How does a small helical protein grip a surface where greasy side chains alternate with charges and exposed backbone? That is the problem posed by this site on a 5'-deoxynucleotidase. Its leucines and prolines offer nonpolar surface to cover, but polar groups buried along with them need partners to replace the water they lose.

The target sequence: MGKSGGNATCPVPDLNPPAYRQPMTLLDSLLRLLPLDDLPRTGWILGGVTQPESVAGHILGTSHLALALAPQIEPPLELSRVLAMALVHDAPEAGSGDLPRPAAIHLPEGAKKQMEDALAGEILAPLSGPATEAWAEYSAQETREARFVALCDSLQMGVRWVGYQRAGWRGLGEFEAHFSNLDCEGFPAAESLRQEILGSGTA

The starting minibinder, 76 residues long: HDRDDFAFRRRFRQLLLQQQRFHLYFIRRRENNPDFPPDSPDFRDFYDAYYLAQRAANDRRSYRRLRRFLRRYRRH

A model of the two together, with the target as the first chain:
Amino acid sequence: MGKSGGNATCPVPDLNPPAYRQPMTLLDSLLRLLPLDDLPRTGWILGGVTQPESVAGHILGTSHLALALAPQIEPPLELSRVLAMALVHDAPEAGSGDLPRPAAIHLPEGAKKQMEDALAGEILAPLSGPATEAWAEYSAQETREARFVALCDSLQMGVRWVGYQRAGWRGLGEFEAHFSNLDCEGFPAAESLRQEILGSGTA
Amino acid sequence: HDRDDFAFRRRFRQLLLQQQRFHLYFIRRRENNPDFPPDSPDFRDFYDAYYLAQRAANDRRSYRRLRRFLRRYRRH
């Protein structure tokens, strides 16, 4: 912690966009997303899992969960927005890398979100208007759909945790504890799956 | 949009893997030294590396700065 006397906070650096940047084409945007295929999920590496799922694998798993659970939710969620948000929710990591929570907590408040919003805008604008809108809705976390997708993101961690436990990985108790405390926000289908995951992973 | 841009983007992917190794190093160092002060050079290096990464995909100057910075941590 810094010195007392009003200078304990670290200023957020200026994130001005580079000068004279040419507009990205659709192909440029798609190429910028490719690193997601090769970027291992850092949280699992911290837990000792060697060669864990990629960020892209995580995104696909989150999307599968969203597709499976969304039709069971009342009142109905707008499925196209749900799936679009699931697909783009980690797009900024193609530019920033996968910053795990134990490192992210050391950033100034709001810095991660600000940086991710800027990256998502650059990466997703050439992809489509719906992709940009999906990121904005997801990042704001204000609609039922956005909160549901964030919940699917967390449930996907639980599914992977079960998979790693059954494959013989040990020492994942921090993931179990975090998942056990997950608030399913009154989505009964999500709570049912959470309970099934916990029962399967602790068996 | 030419071959140099595509080659740069491929090299950028490798830089992200090096940055991941630095993040892991930073976390493990922090875990082993819980009194690690927040104003230390290691926190400043963490902030600099994180902020540079966001620009490095589209800005060759920021890419070169990030690469130079990460070379200091290659052996870890």

Every structure and every effect on binding here is a prediction, presumably a reasonable guess, and none has been measured. Each design makes replacements in the best binder so far, called the parent.

The first design is L24R + A57S + N58D. The binder's Leu24 rests against target Thr42, Ile45 and Leu46, its Ala57 grazes target Arg32, and its Asn58 hydrogen-bonds to target Glu122. Carrying these replacements, the binder is predicted to attach less firmly, and no reliable pose emerges. Plausibly, arginine brings charge to a largely nonpolar patch while aspartate repels Glu122.

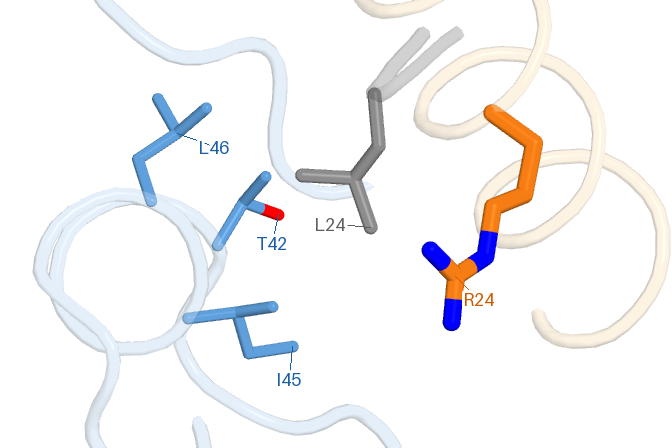
L24R overlaid on the parent's pose near target Thr42, Ile45 and Leu46, with the old side chain gray, the new one orange and target residues blue. In every panel, a dashed line is a polar contact in that particular model; the text follows the consensus of the predictions, so the two can differ.

In H1M + A53M + N58R, the outgoing His1 has no steady contact, Ala53 brushes target Gly95 and Ser96, and Asn58 has its bond to target Glu122. Predicted binding improves, and this becomes the parent. Met1 lies against target Asp28 and Leu31, Met53 reaches target Ser96 and Met115, and Arg58 meets target Tyr20 and forms a salt bridge with Glu122. Charge pairing would fit both results at position 58, though the methionines may contribute too.

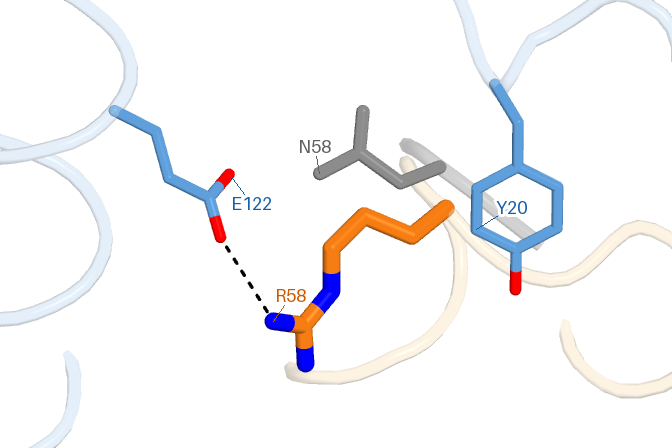
N58R near target Tyr20 and Glu122, with the old binder overlaid on the new pose.

Next is I27V + F43Y + Y51L. Ile27 touches target Leu46, Pro100, Pro102 and Ala103, Phe43 leans on target His106, and Tyr51 skims target Pro108 and Ala111. Computed affinity stands above the parent's, so all three are kept. The binder shifts: Val27 retains its predecessor's partners except Pro100, Tyr43 stays on His106, Leu51 grazes target Met115, and binder Gln19 gains a hydrogen bond to the backbone of target Ser96. The benefit may lie in this reseating.

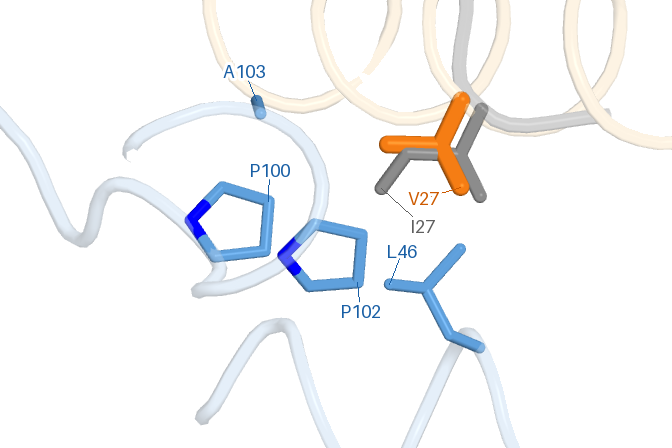
I27V among target Leu46, Pro100, Pro102 and Ala103.

L24V + Q54P + R55N changes Leu24, on target Thr42, Ile45 and Leu46, along with Gln54, on target Met115, and Arg55, which has no regular partner. The binder is expected to hold more firmly, and the design becomes the parent. Val24 keeps only Leu46, while Pro54 covers target Met115 and Leu119. As the pose shifts, binder Tyr43 hydrogen-bonds to target His106, and binder Tyr47 to its backbone. Unlike arginine, valine keeps position 24 nonpolar, and proline may suit its greasy neighbors despite its tendency to disturb helices.

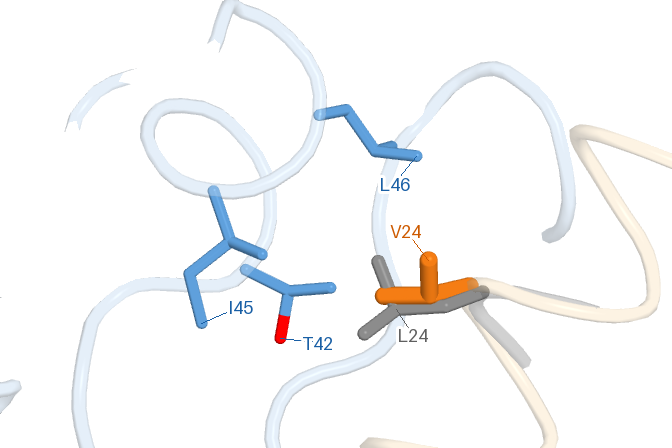
L24V beside target Thr42, Ile45 and Leu46.

With L16W + R28I + A57E, the residues replaced are Leu16, seated on target Pro35, Arg28, just reaching target Ile45 and Leu46, and Ala57, grazing target Arg32. Modelled binding is severely impaired, and the binder cannot be placed with confidence. Tryptophan may be too bulky for the space by Pro35, but the other replacements could share the blame.

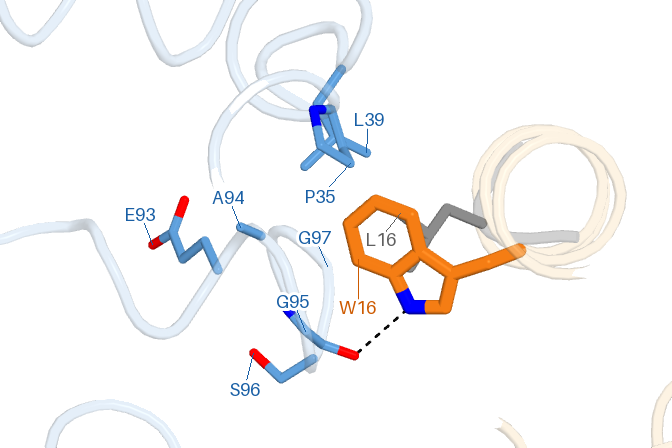
L16W with target Pro35, Leu39 and Glu93 through Gly97.

R9P + Q19A + Y47V removes Arg9, close to the like charge of target Arg32, and Gln19, bonded to the backbone of target Ser96. It also removes Tyr47, which bonds to the backbone of target His106 and lies across Leu107 and Pro108. Predicted affinity falls below the parent's. In a shifted pose, Pro9 brushes target Leu31, Ala19 has no steady partner, and Val47 keeps only Pro108. The shorter side chains at 19 and 47 probably give up useful reach.

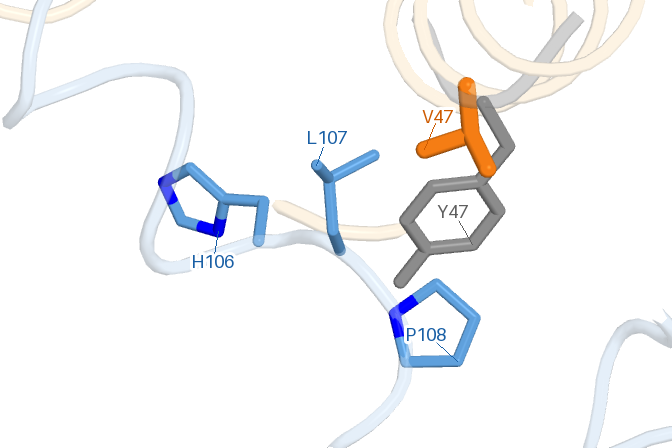
Y47V beside target His106, Leu107 and Pro108.

In L16E + F46W + F69Y, Leu16 starts on target Pro35, Phe46 nestles among target Leu99, Ala103, His106 and Leu107, and Phe69 makes no lasting contact. This binder is predicted to attach far less firmly, with no dependable pose. Burying a charge at 16 or crowding a larger ring in at 46 could each explain it.

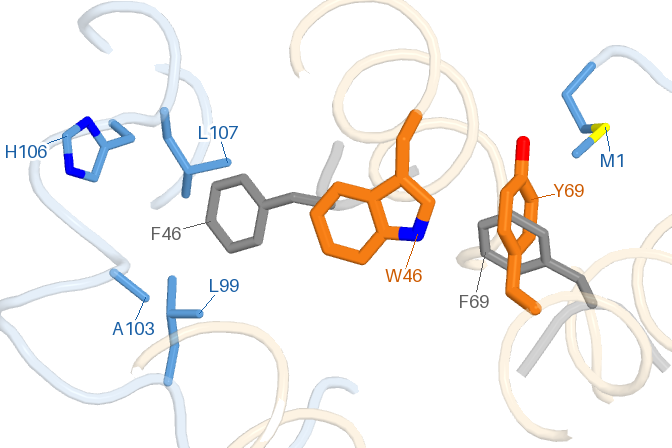
F46W and F69Y overlaid on the parent's pose, with target Met1, Leu99, Ala103, His106 and Leu107.

S62N replaces a serine in the binder's third helix that has no steady target contact in this parent. Computed binding is essentially unchanged, and the parent stays. Asparagine finds no partner either, which probably explains the indifference.

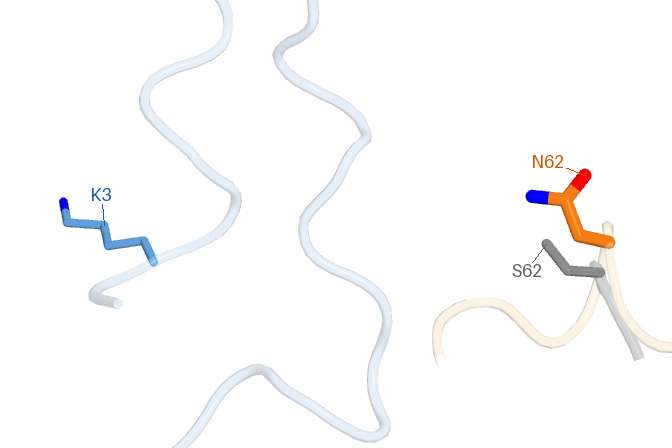
S62N with target Lys3.

F12L + L16F + F46N alters Phe12, on target Gly95, Leu16, on target Pro35, and Phe46, on target Leu99, Ala103, His106 and Leu107. Expected affinity stands far below the parent's. There is no trustworthy pose to inspect, but asparagine seems a poor substitute for a ring amid leucines, and the other replacements may spoil the first helix's fit.

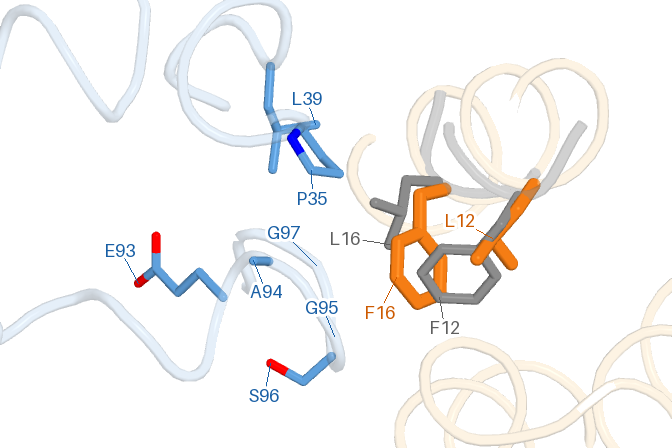
L16F and F12L overlaid on the parent's pose, with target Pro35, Leu39 and Glu93 through Gly97.

H23I replaces a histidine lying against target Leu99 and Pro100. Carrying it, the binder is predicted to attach more firmly, and it becomes the parent. Ile23 has the same partners, and since it is the only replacement, the credit is its own. A hydrocarbon probably suits this nonpolar pair better than a polar ring does. Elsewhere, binder Leu51 and Leu52 gain contact with target Pro13, and Leu51 with target Leu107.

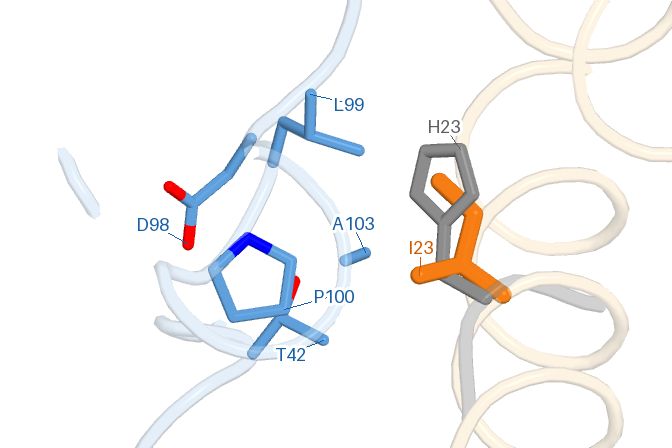
H23I among target Thr42, Asp98, Leu99, Pro100 and Ala103.

In R9P + R44Q + D48E, the old Arg9 presses against the similarly charged target Arg32, Arg44 has no steady partner, and Asp48 skims target Pro13. Predicted binding is about the same, so the parent stays. Pro9 settles on target Pro35, Gln44 and Glu48 make no lasting contact, and binder Asn55 lets go of target Leu15 and Asn16. Proline's tolerance here suggests that the earlier loss with R9P came from Q19A or Y47V.

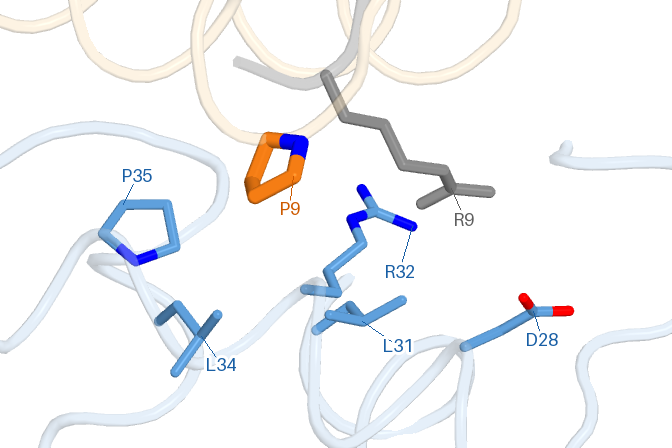
R9P near target Asp28, Leu31, Arg32 and Pro35.

R9K + D48E + D59Y again changes Arg9, by target Arg32, and Asp48, by target Pro13, along with Asp59, which hydrogen-bonds to target Asn16. Modelled affinity drops far below the parent's. The pose shifts, none of the new side chains holds the target, and binder Asn55 again loses its partners. Since the previous design tolerates D48E and the loss of Arg9, suspicion falls on Tyr59, which may disturb the binder loop it occupies.

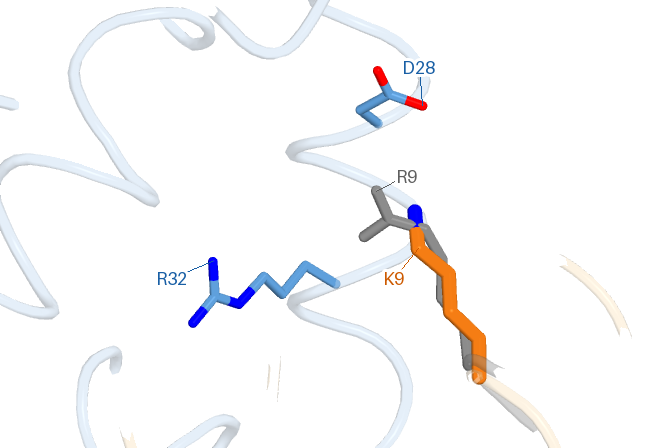
R9K near target Asp28 and Arg32.

F6N + L52Y + N55L replaces Phe6, on target Leu31, Leu52, on target Pro13, and Asn55, which touches target Leu15 and bonds to the backbone of Asp14 and Asn16. The binder is expected to attach about as firmly, and the parent is retained. Tyr52 keeps Pro13, but Asn6 and Leu55 have no steady partners, and binder Asp59 and Ser62 lose hydrogen bonds to target Asn16. Such bonds may be worth little when water can replace them, so their loss alone would not explain the D59Y design.

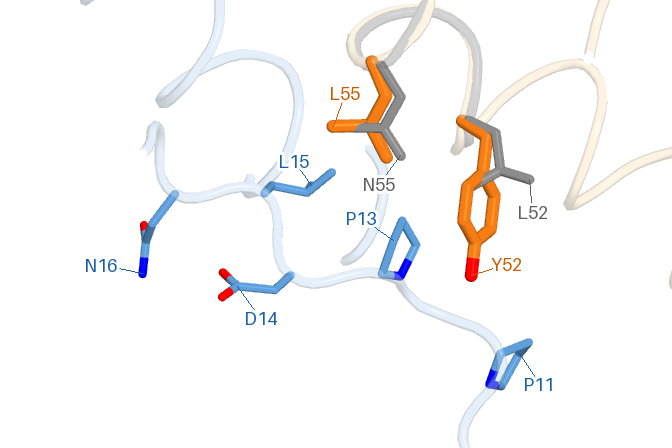
N55L and L52Y beside target Pro11 and Pro13 through Asn16.

In L16I + Q20R + F26L, Leu16 begins on target Pro35 and Phe26 on target His106. Gln20 hydrogen-bonds to target Thr42 and the Pro40 backbone, and touches Ile45. Computed binding is greatly impaired, with no convincing pose. Arginine may be unable to reproduce glutamine's bonding geometry, though this is also another setback involving Leu16.

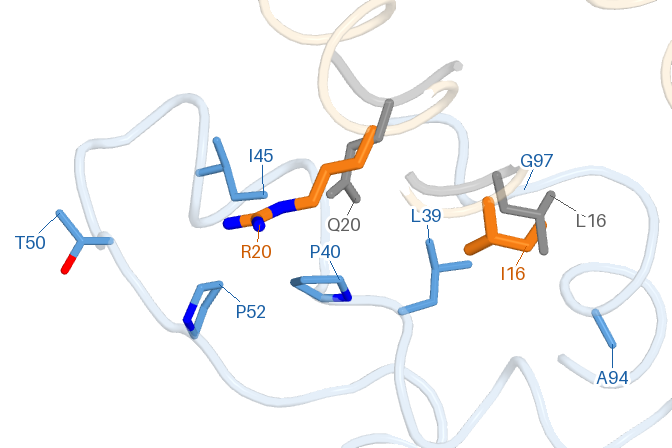
L16I and Q20R overlaid on the parent's pose, with target residues including Leu39, Pro40, Ile45 and Ala94.

Q19V + P38M + Y47R changes Gln19, bonded to the backbone of target Ser96, Pro38, without a steady contact, and Tyr47, spanning target His106 to Pro108. Predicted affinity stands below the parent's. Val19 loses the bond, Met38 only brushes His106, and Arg47 scarcely reaches target Leu107. Lost contacts at 19 and 47 are again the likely cause, but because they change together, their contributions cannot be separated.

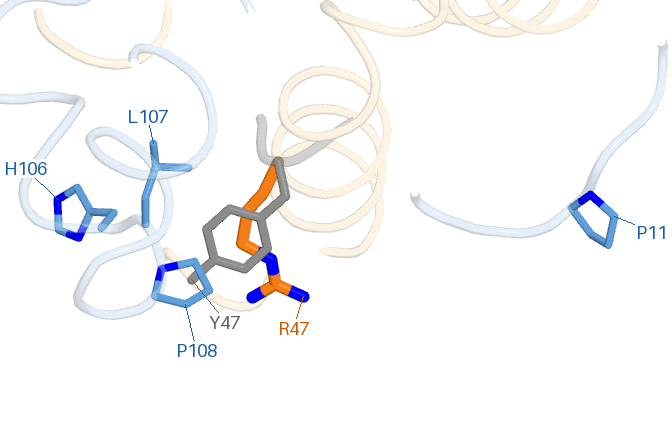
Y47R with target Pro11, His106, Leu107 and Pro108.

I23V + Y43H + D48E replaces Ile23, on target Leu99 and Pro100, Tyr43, which rests on and hydrogen-bonds to target His106, and Asp48, grazing target Pro13. The binder is predicted to attach less firmly. Val23 keeps both partners, His43 touches His106 without the bond, and Glu48 has no steady contact. Binder Asn55 also disengages, but that and D48E are tolerated in an earlier design, so thinner packing at 23 or the missing bond at 43 seems more likely responsible.

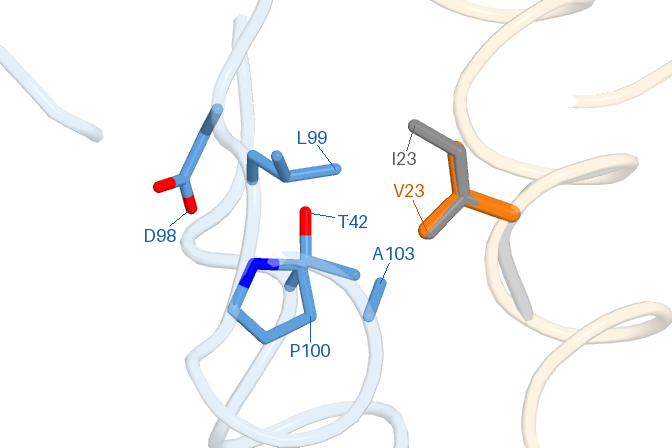
I23V among target Thr42, Asp98, Leu99, Pro100 and Ala103.

The best design overall is the one produced by H23I, predicted to bind far better than the start and with a confidently modelled interface. It carries H1M + H23I + L24V + I27V + F43Y + Y51L + A53M + Q54P + R55N + N58R.

Its sequence: MDRDDFAFRRRFRQLLLQQQRFIVYFVRRRENNPDFPPDSPDYRDFYDAYLLMPNAARDRRSYRRLRRFLRRYRRH

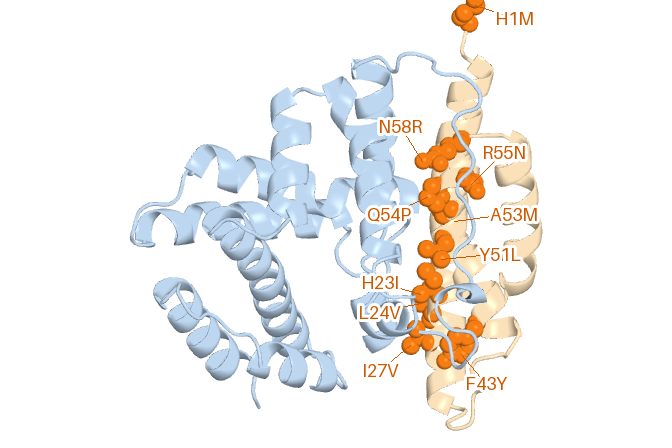
The whole final complex, with the target pale blue, the binder pale orange and side chains that differ from the start as orange spheres.

The predictions favor a nonpolar core spread across two binder helices. On the first, that means compact aliphatic side chains: isoleucine at 23 against target Leu99 and Pro100, the only gain traced to a single replacement, and valines at 24 and 27 by target Leu46. On the second, it means aromatics at 43, 46, 47 and 50 along the target stretch from Leu99 to Pro108, with Pro54 over target Met115 and Leu119.

Around that core, the favored designs match polar groups to specific partners. Binder Gln19 reaches the backbone of target Ser96, Gln20 bonds to target Pro40 and Thr42, and Tyr43 and Tyr47 bond to target His106. Binder arginines at 13 and 58 pair with target Asp38 and Glu122.

The predictions argue for keeping the binder's Leu16, since every design replacing it fares far worse, although always with other replacements alongside. With the same caveat, they discourage charge at 24, an acid at 58, tyrosine at 59, replacing Gln20 or Phe46, and giving up Gln19 and Tyr47 together. Binder positions 6, 44, 52, 55 and 62 appear more forgiving, even where the model shows them touching the target.